The binder, an antibody Fv, covers a patch of a glyoxalase-like domain protein from Actinomycetes where two tryptophan-bearing strands are joined by a loop of acidic and nonpolar residues. The heavy chain lies across the strands, both chains hold the loop, and the light chain also reaches the target's C-terminal tail.

Target sequence: MTTTAAITLGAFNMEAEHPTVLAAFWAEFLGSTPNGAGGNVYLEPGPGGFGMFITPASGPRPDRQGAHLDLTVAWGTRTAEVARAVALGATHRWDVLDEVPWVQWSTLADPEGNLFCIAEHPPKA

Starting design: VH: QVQLVQSGAEVKKPGASVKVSCKASGYNFLEHGINWMRQAPGQGLEWMGWIFVFNRWIKYADKFQGRVTFTLDTSISTAYMELSRLRSDDTAVYYCARLTVRPDLGNYWGQGTLVTVSS VL: DVVMTQSPLSLPVTLGQPASISCRSSQSLLNSDGSIWLHWYLQKPGQSPQLLIYKVSNRASGVPDRFSGSGSGTDFTLKISRVEAEDVGVYYCMQAQHIESTFGQGTKLEIK

Residues are numbered sequentially along each chain, not by an antibody convention, and binder residues are labelled heavy or light. All structures, and all judgments of whether a substitution helps, harms or leaves binding alone, come from computation rather than measurement. Each variant is built on and compared with the working design, the best one so far.

## Variant 1

Under heavy N55Q/light I99F, the interface is predicted to become stronger. In CDR-H2, heavy Asn55 only grazes target His68 and Trp105, whereas glutamine, one methylene longer, rests against Trp105. In CDR-L3, light Phe99 touches target Trp102 less than isoleucine does. The added reach of glutamine may explain the gain, but neither substitution is tested alone. Both enter the working design.

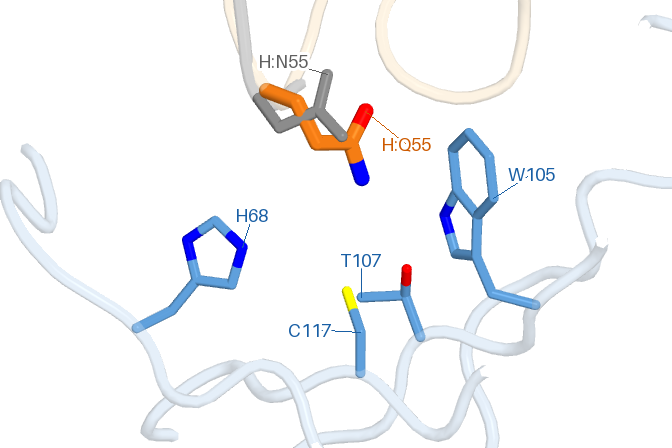
Heavy N55Q beside target His68, Trp105, Thr107 and Cys117, with the old side chain gray, the new one orange and target residues blue. Dashes in these pictures mark polar contacts in a single prediction; the text goes by what most predictions agree on, which may be fewer bonds.

## Variant 2

With light W37F, the modelled binder appears to hold the target more tightly. This framework tryptophan lies along target Asp98 through Pro101, and phenylalanine keeps those contacts except Val100, which heavy Trp57 picks up. Heavy Trp50 gains target Trp102, while target Glu99 trades hydrogen bonds with heavy His32 and Gly33 for one with heavy Thr100. The smaller ring may let the loop settle against the heavy chain. The substitution is kept.

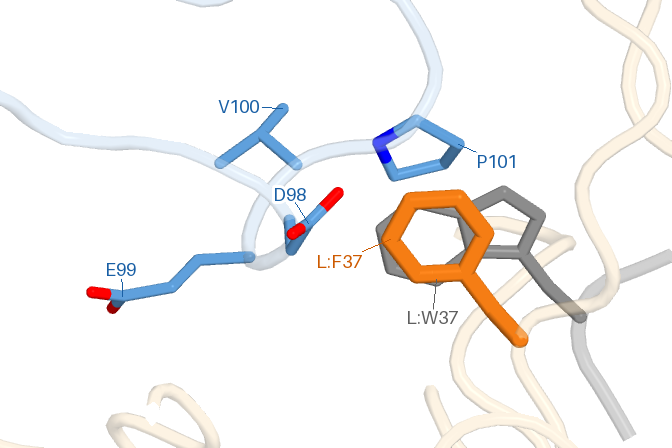
Light W37F beside target Asp98, Glu99, Val100 and Pro101.

## Variant 3

If heavy W50R/light N31D is made, binding is expected to be compromised. In CDR-H2, heavy Arg50 still meets target Val100 and Trp102, but brings a charge to a nonpolar surface. In CDR-L1, light Asp31 lacks asparagine's amide donor and loses the hydrogen bond to the backbone of target Pro101. Either could be costly, and neither is kept.

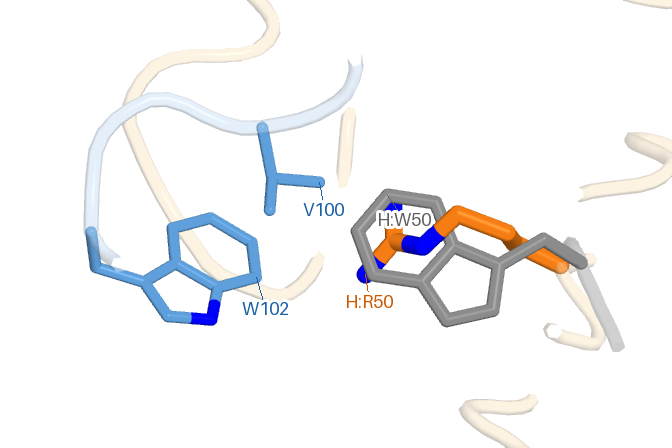
Heavy W50R beside target Val100 and Trp102.

## Variant 4

Computed against the working design, light S32V is negative for binding. Light Ser32, in CDR-L1, hydrogen-bonds to the backbone of target Pro123. Valine has no hydroxyl and leans on target Ala125 instead, a nonpolar contact that apparently does not repay the lost bond. Serine stays.

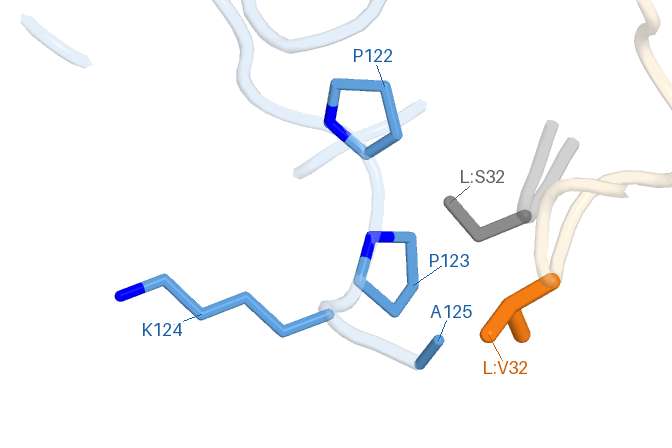
Light S32V beside target Pro122, Pro123, Lys124 and Ala125.

## Variant 5

If the binder undergoes light K55R/A96W, its complex is predicted to form far less readily. Light Lys55, in CDR-L2, makes a salt bridge with target Asp98, and light Ala96, in CDR-L3, just brushes target Pro101. The variant cannot be placed reliably on the target, so its contacts are unknown. Crowding by tryptophan is plausible, though arginine may also contribute. The pair is discarded.

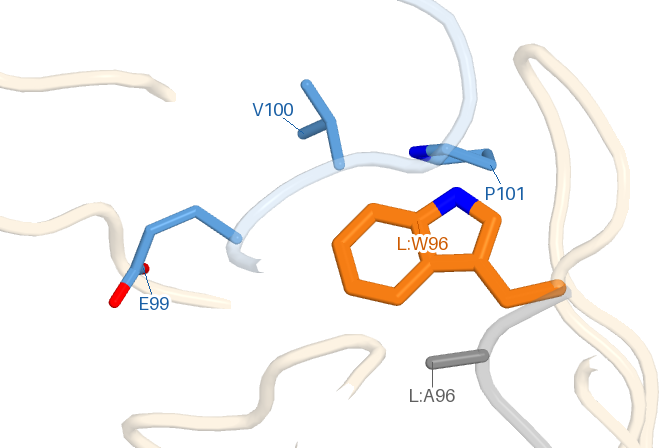
Light A96W beside target Glu99, Val100 and Pro101.

## Variant 6

Under light Q97H, the modelled interface becomes much weaker. This CDR-L3 glutamine only skims target Pro101, and histidine adds a faint touch on Trp102. Elsewhere, heavy Trp50, Phe52 and Trp57 all lose target Val100, which now meets light Phe37. The rigid ring may shift the loop out of its aromatic cradle. Glutamine stays.

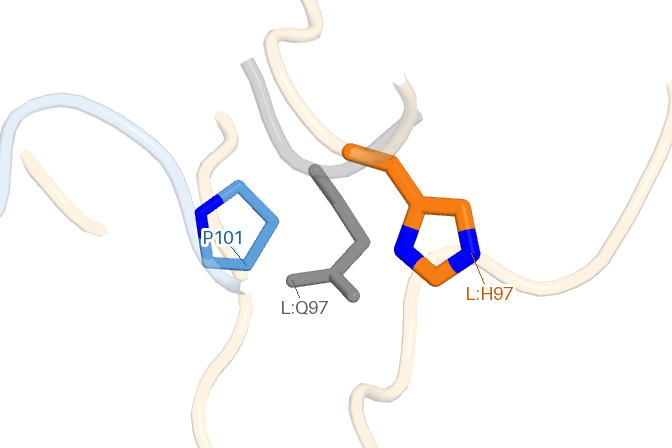
Light Q97H beside target Pro101.

## Variant 7

With heavy Q55R/light F99N, the binder is predicted to bind far less tightly. Heavy Arg55 keeps the contact with target Trp105 and adds a salt bridge to target Asp70. Light Phe99, which in the working design now lies against target Trp102, gives way to an asparagine with no lasting contact. A new salt bridge thus does not guarantee a gain, although the loss cannot be assigned to either substitution. Both are dropped.

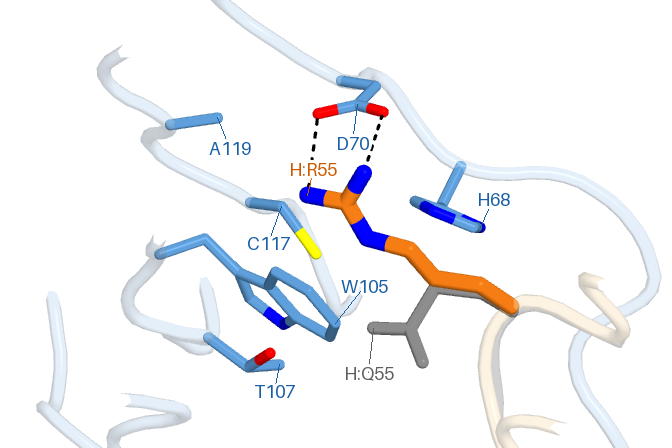
Heavy Q55R among target residues including His68, Asp70 and Trp105.

## Variant 8

If heavy Q55I is made, binding is expected to suffer. Isoleucine retains glutamine's contact with target Trp105 and adds His68, so the local contacts do not explain the decline. A branched, nonpolar side chain may suit this partly polar site poorly, and farther away heavy Arg102 loses its hydrogen bond to the backbone of target Asp95. Glutamine is retained.

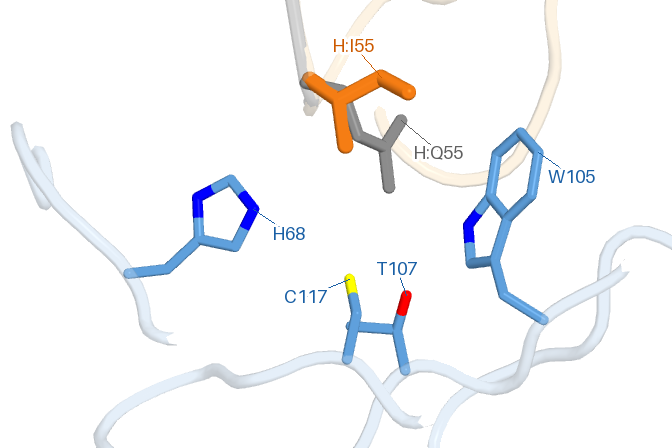
Heavy Q55I beside target His68, Trp105, Thr107 and Cys117.

## Variant 9

Relative to the working design, the computed effect of light A96G/F99E on binding is strongly negative. Light Gly96, like alanine, hardly reaches the target, and light Glu99 gives up phenylalanine's contact with target Trp102. Glycine may loosen CDR-L3, while a carboxylate is probably a poor replacement for a ring beside an acidic loop. Neither is carried forward.

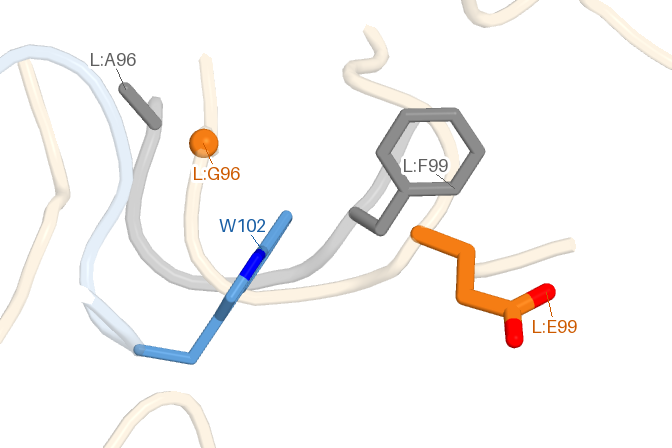
Light A96G/F99E beside target Trp102.

## Variant 10

If the binder undergoes heavy F52H/light S32T, the complex is expected to form much less readily. Heavy Phe52, in CDR-H2, spans target Val96, Val100 and Trp105, and the smaller, more polar histidine loses Val100. Light Thr32, despite its hydroxyl, exchanges the bond to target Pro123 for contact with Ala125, as valine does. Both losses may matter, and the working design stands.

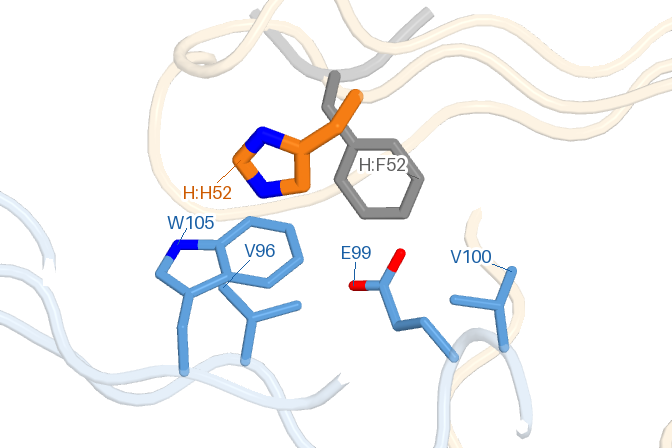
Heavy F52H beside target Val96, Glu99, Val100 and Trp105.

## Variant 11

Under heavy E31I/light S32Y, the interface is predicted to become far weaker. Beforehand, heavy Glu31 in CDR-H1 rests on target Trp94 and light Ser32 bonds to the target's tail. The pair removes a charge at one site and adds bulk at the other, but no dependable structure emerges to show the consequences. It is set aside.

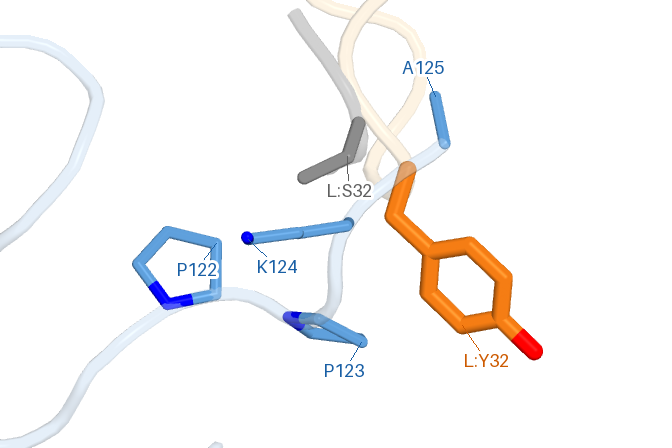
Light S32Y beside target Pro122, Pro123, Lys124 and Ala125.

## Variant 12

With heavy R102L/light A96I, the modelled binder appears to hold the target much less tightly. In CDR-H3, heavy Leu102 keeps target Leu97 and adds Asp98, but cannot reproduce arginine's hydrogen bond to the Asp95 backbone. Light Ile96 presses on target Val100, Pro101 and Trp102, while heavy Phe52 loses target Val96 and heavy Trp57 loses Val100. The added bulk may displace the loop from better contacts. Neither substitution is kept.

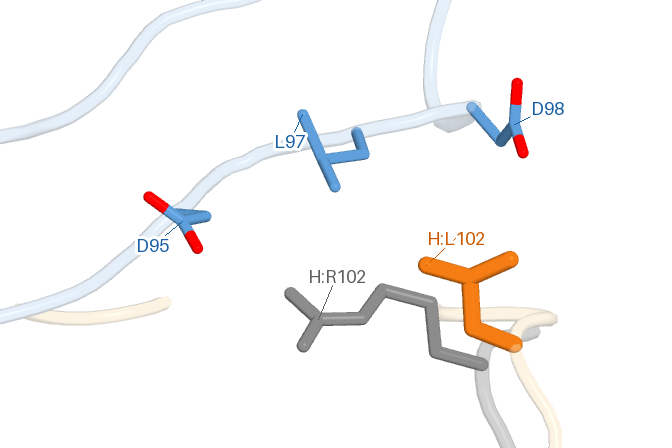
Heavy R102L beside target Asp95, Leu97 and Asp98.

## Variant 13

If heavy E31F is made, predicted binding is severely compromised. Phenylalanine still lies on target Trp94 and even gains a backbone hydrogen bond there, though heavy Arg102 loses its bond to target Asp95. The contacts alone hardly explain so large a drop. Glutamate's charge may be valuable near target Arg93, which would also fit the result with isoleucine. Glutamate stays.

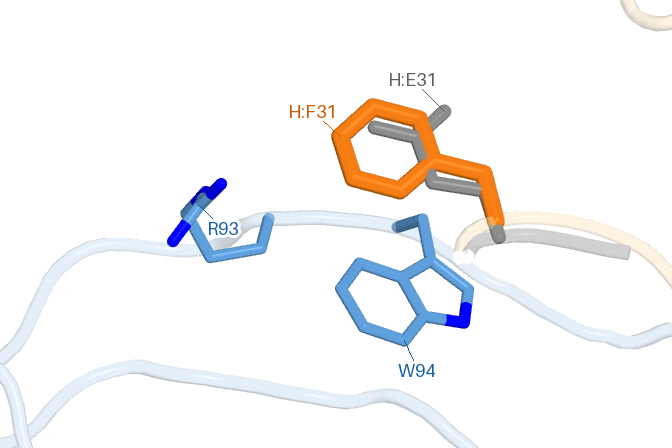
Heavy E31F beside target Arg93 and Trp94.

## Variant 14

Computed against the working design, heavy L30I/light S35K is positive for binding. In CDR-H1, heavy Leu30 by now only grazes target Trp94, and isoleucine sits against it. In CDR-L1, light Ser35 has no stable partner, whereas the long, cationic lysine forms a salt bridge with target Asp98 and a hydrogen bond with Gln104. Closer packing and charge pairing could each contribute. Both substitutions join the working design.

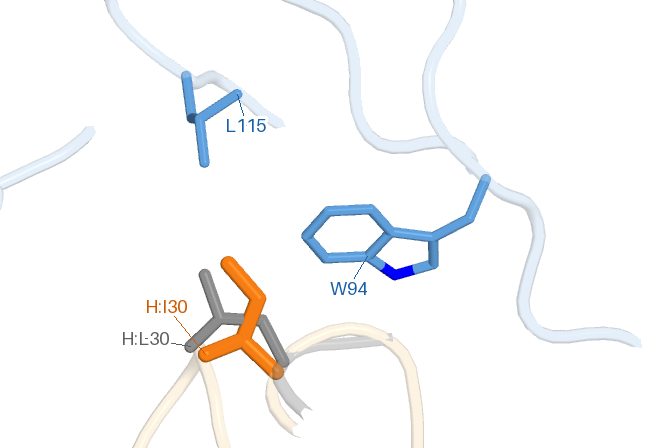
Heavy L30I beside target Trp94 and Leu115.

## Variant 15

If the binder undergoes light Q97S, its complex is predicted to form about as readily. Serine, like glutamine, makes only glancing contact with target Pro101. Light Asn31 loses its hold on that proline, including the hydrogen bond, while light Ser32 gains target Ala125. The position seems to accept a small polar side chain more easily than histidine's ring. With no clear gain, glutamine remains.

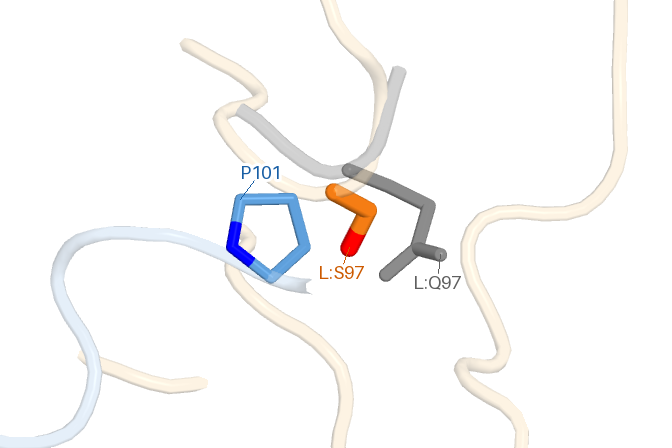
Light Q97S beside target Pro101.

## The resulting design

The best design overall is variant 14, which carries heavy L30I/N55Q and light S35K/W37F/I99F. It is predicted to bind far better than the starting design, and its interface is modelled with confidence.

Final design: VH: QVQLVQSGAEVKKPGASVKVSCKASGYNFIEHGINWMRQAPGQGLEWMGWIFVFQRWIKYADKFQGRVTFTLDTSISTAYMELSRLRSDDTAVYYCARLTVRPDLGNYWGQGTLVTVSS VL: DVVMTQSPLSLPVTLGQPASISCRSSQSLLNSDGKIFLHWYLQKPGQSPQLLIYKVSNRASGVPDRFSGSGSGTDFTLKISRVEAEDVGVYYCMQAQHFESTFGQGTKLEIK

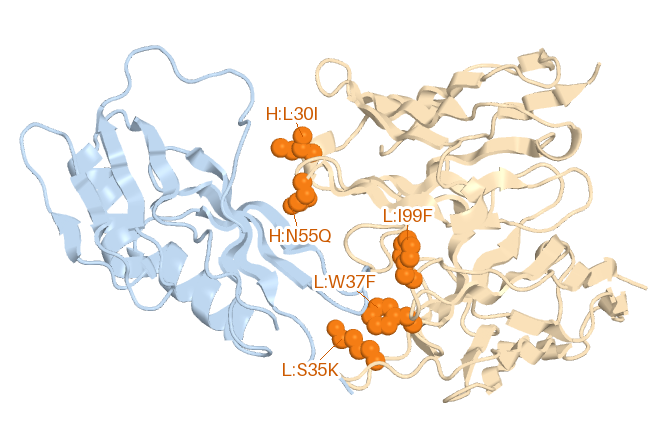
The whole final complex, with the target pale blue, the binder pale orange and side chains that differ from the start as orange spheres.

## What the target wants

The predictions favor an aromatic core. Heavy Trp50, Phe52 and Trp57 surround target Val100 and between them cover Trp102 and Trp105, while heavy Phe54 and Ile30 meet target Trp94. Light Phe37 suits the loop better than tryptophan, light Phe99 flanks target Trp102, and heavy Gln55 does better than isoleucine beside target Trp105.

Around this core, they favor matched polar groups: light Lys35 and Lys55 pair with target Asp98, and heavy Glu31 with target Arg93. Heavy Arg102, light Asn31 and light Ser32 hydrogen-bond to the target backbone, although the Asn31 bond can be lost without evident net cost.

The predictions argue against valine at light 32, histidine at light 97 and phenylalanine at heavy 31. Less certainly, since the evidence comes from paired substitutions, they disfavor polar replacements for the aromatic residues and either enlarging or removing the side chain of light Ala96. An added contact is a poor guide by itself when existing packing, hydrogen bonds or complementary charges are lost along with it.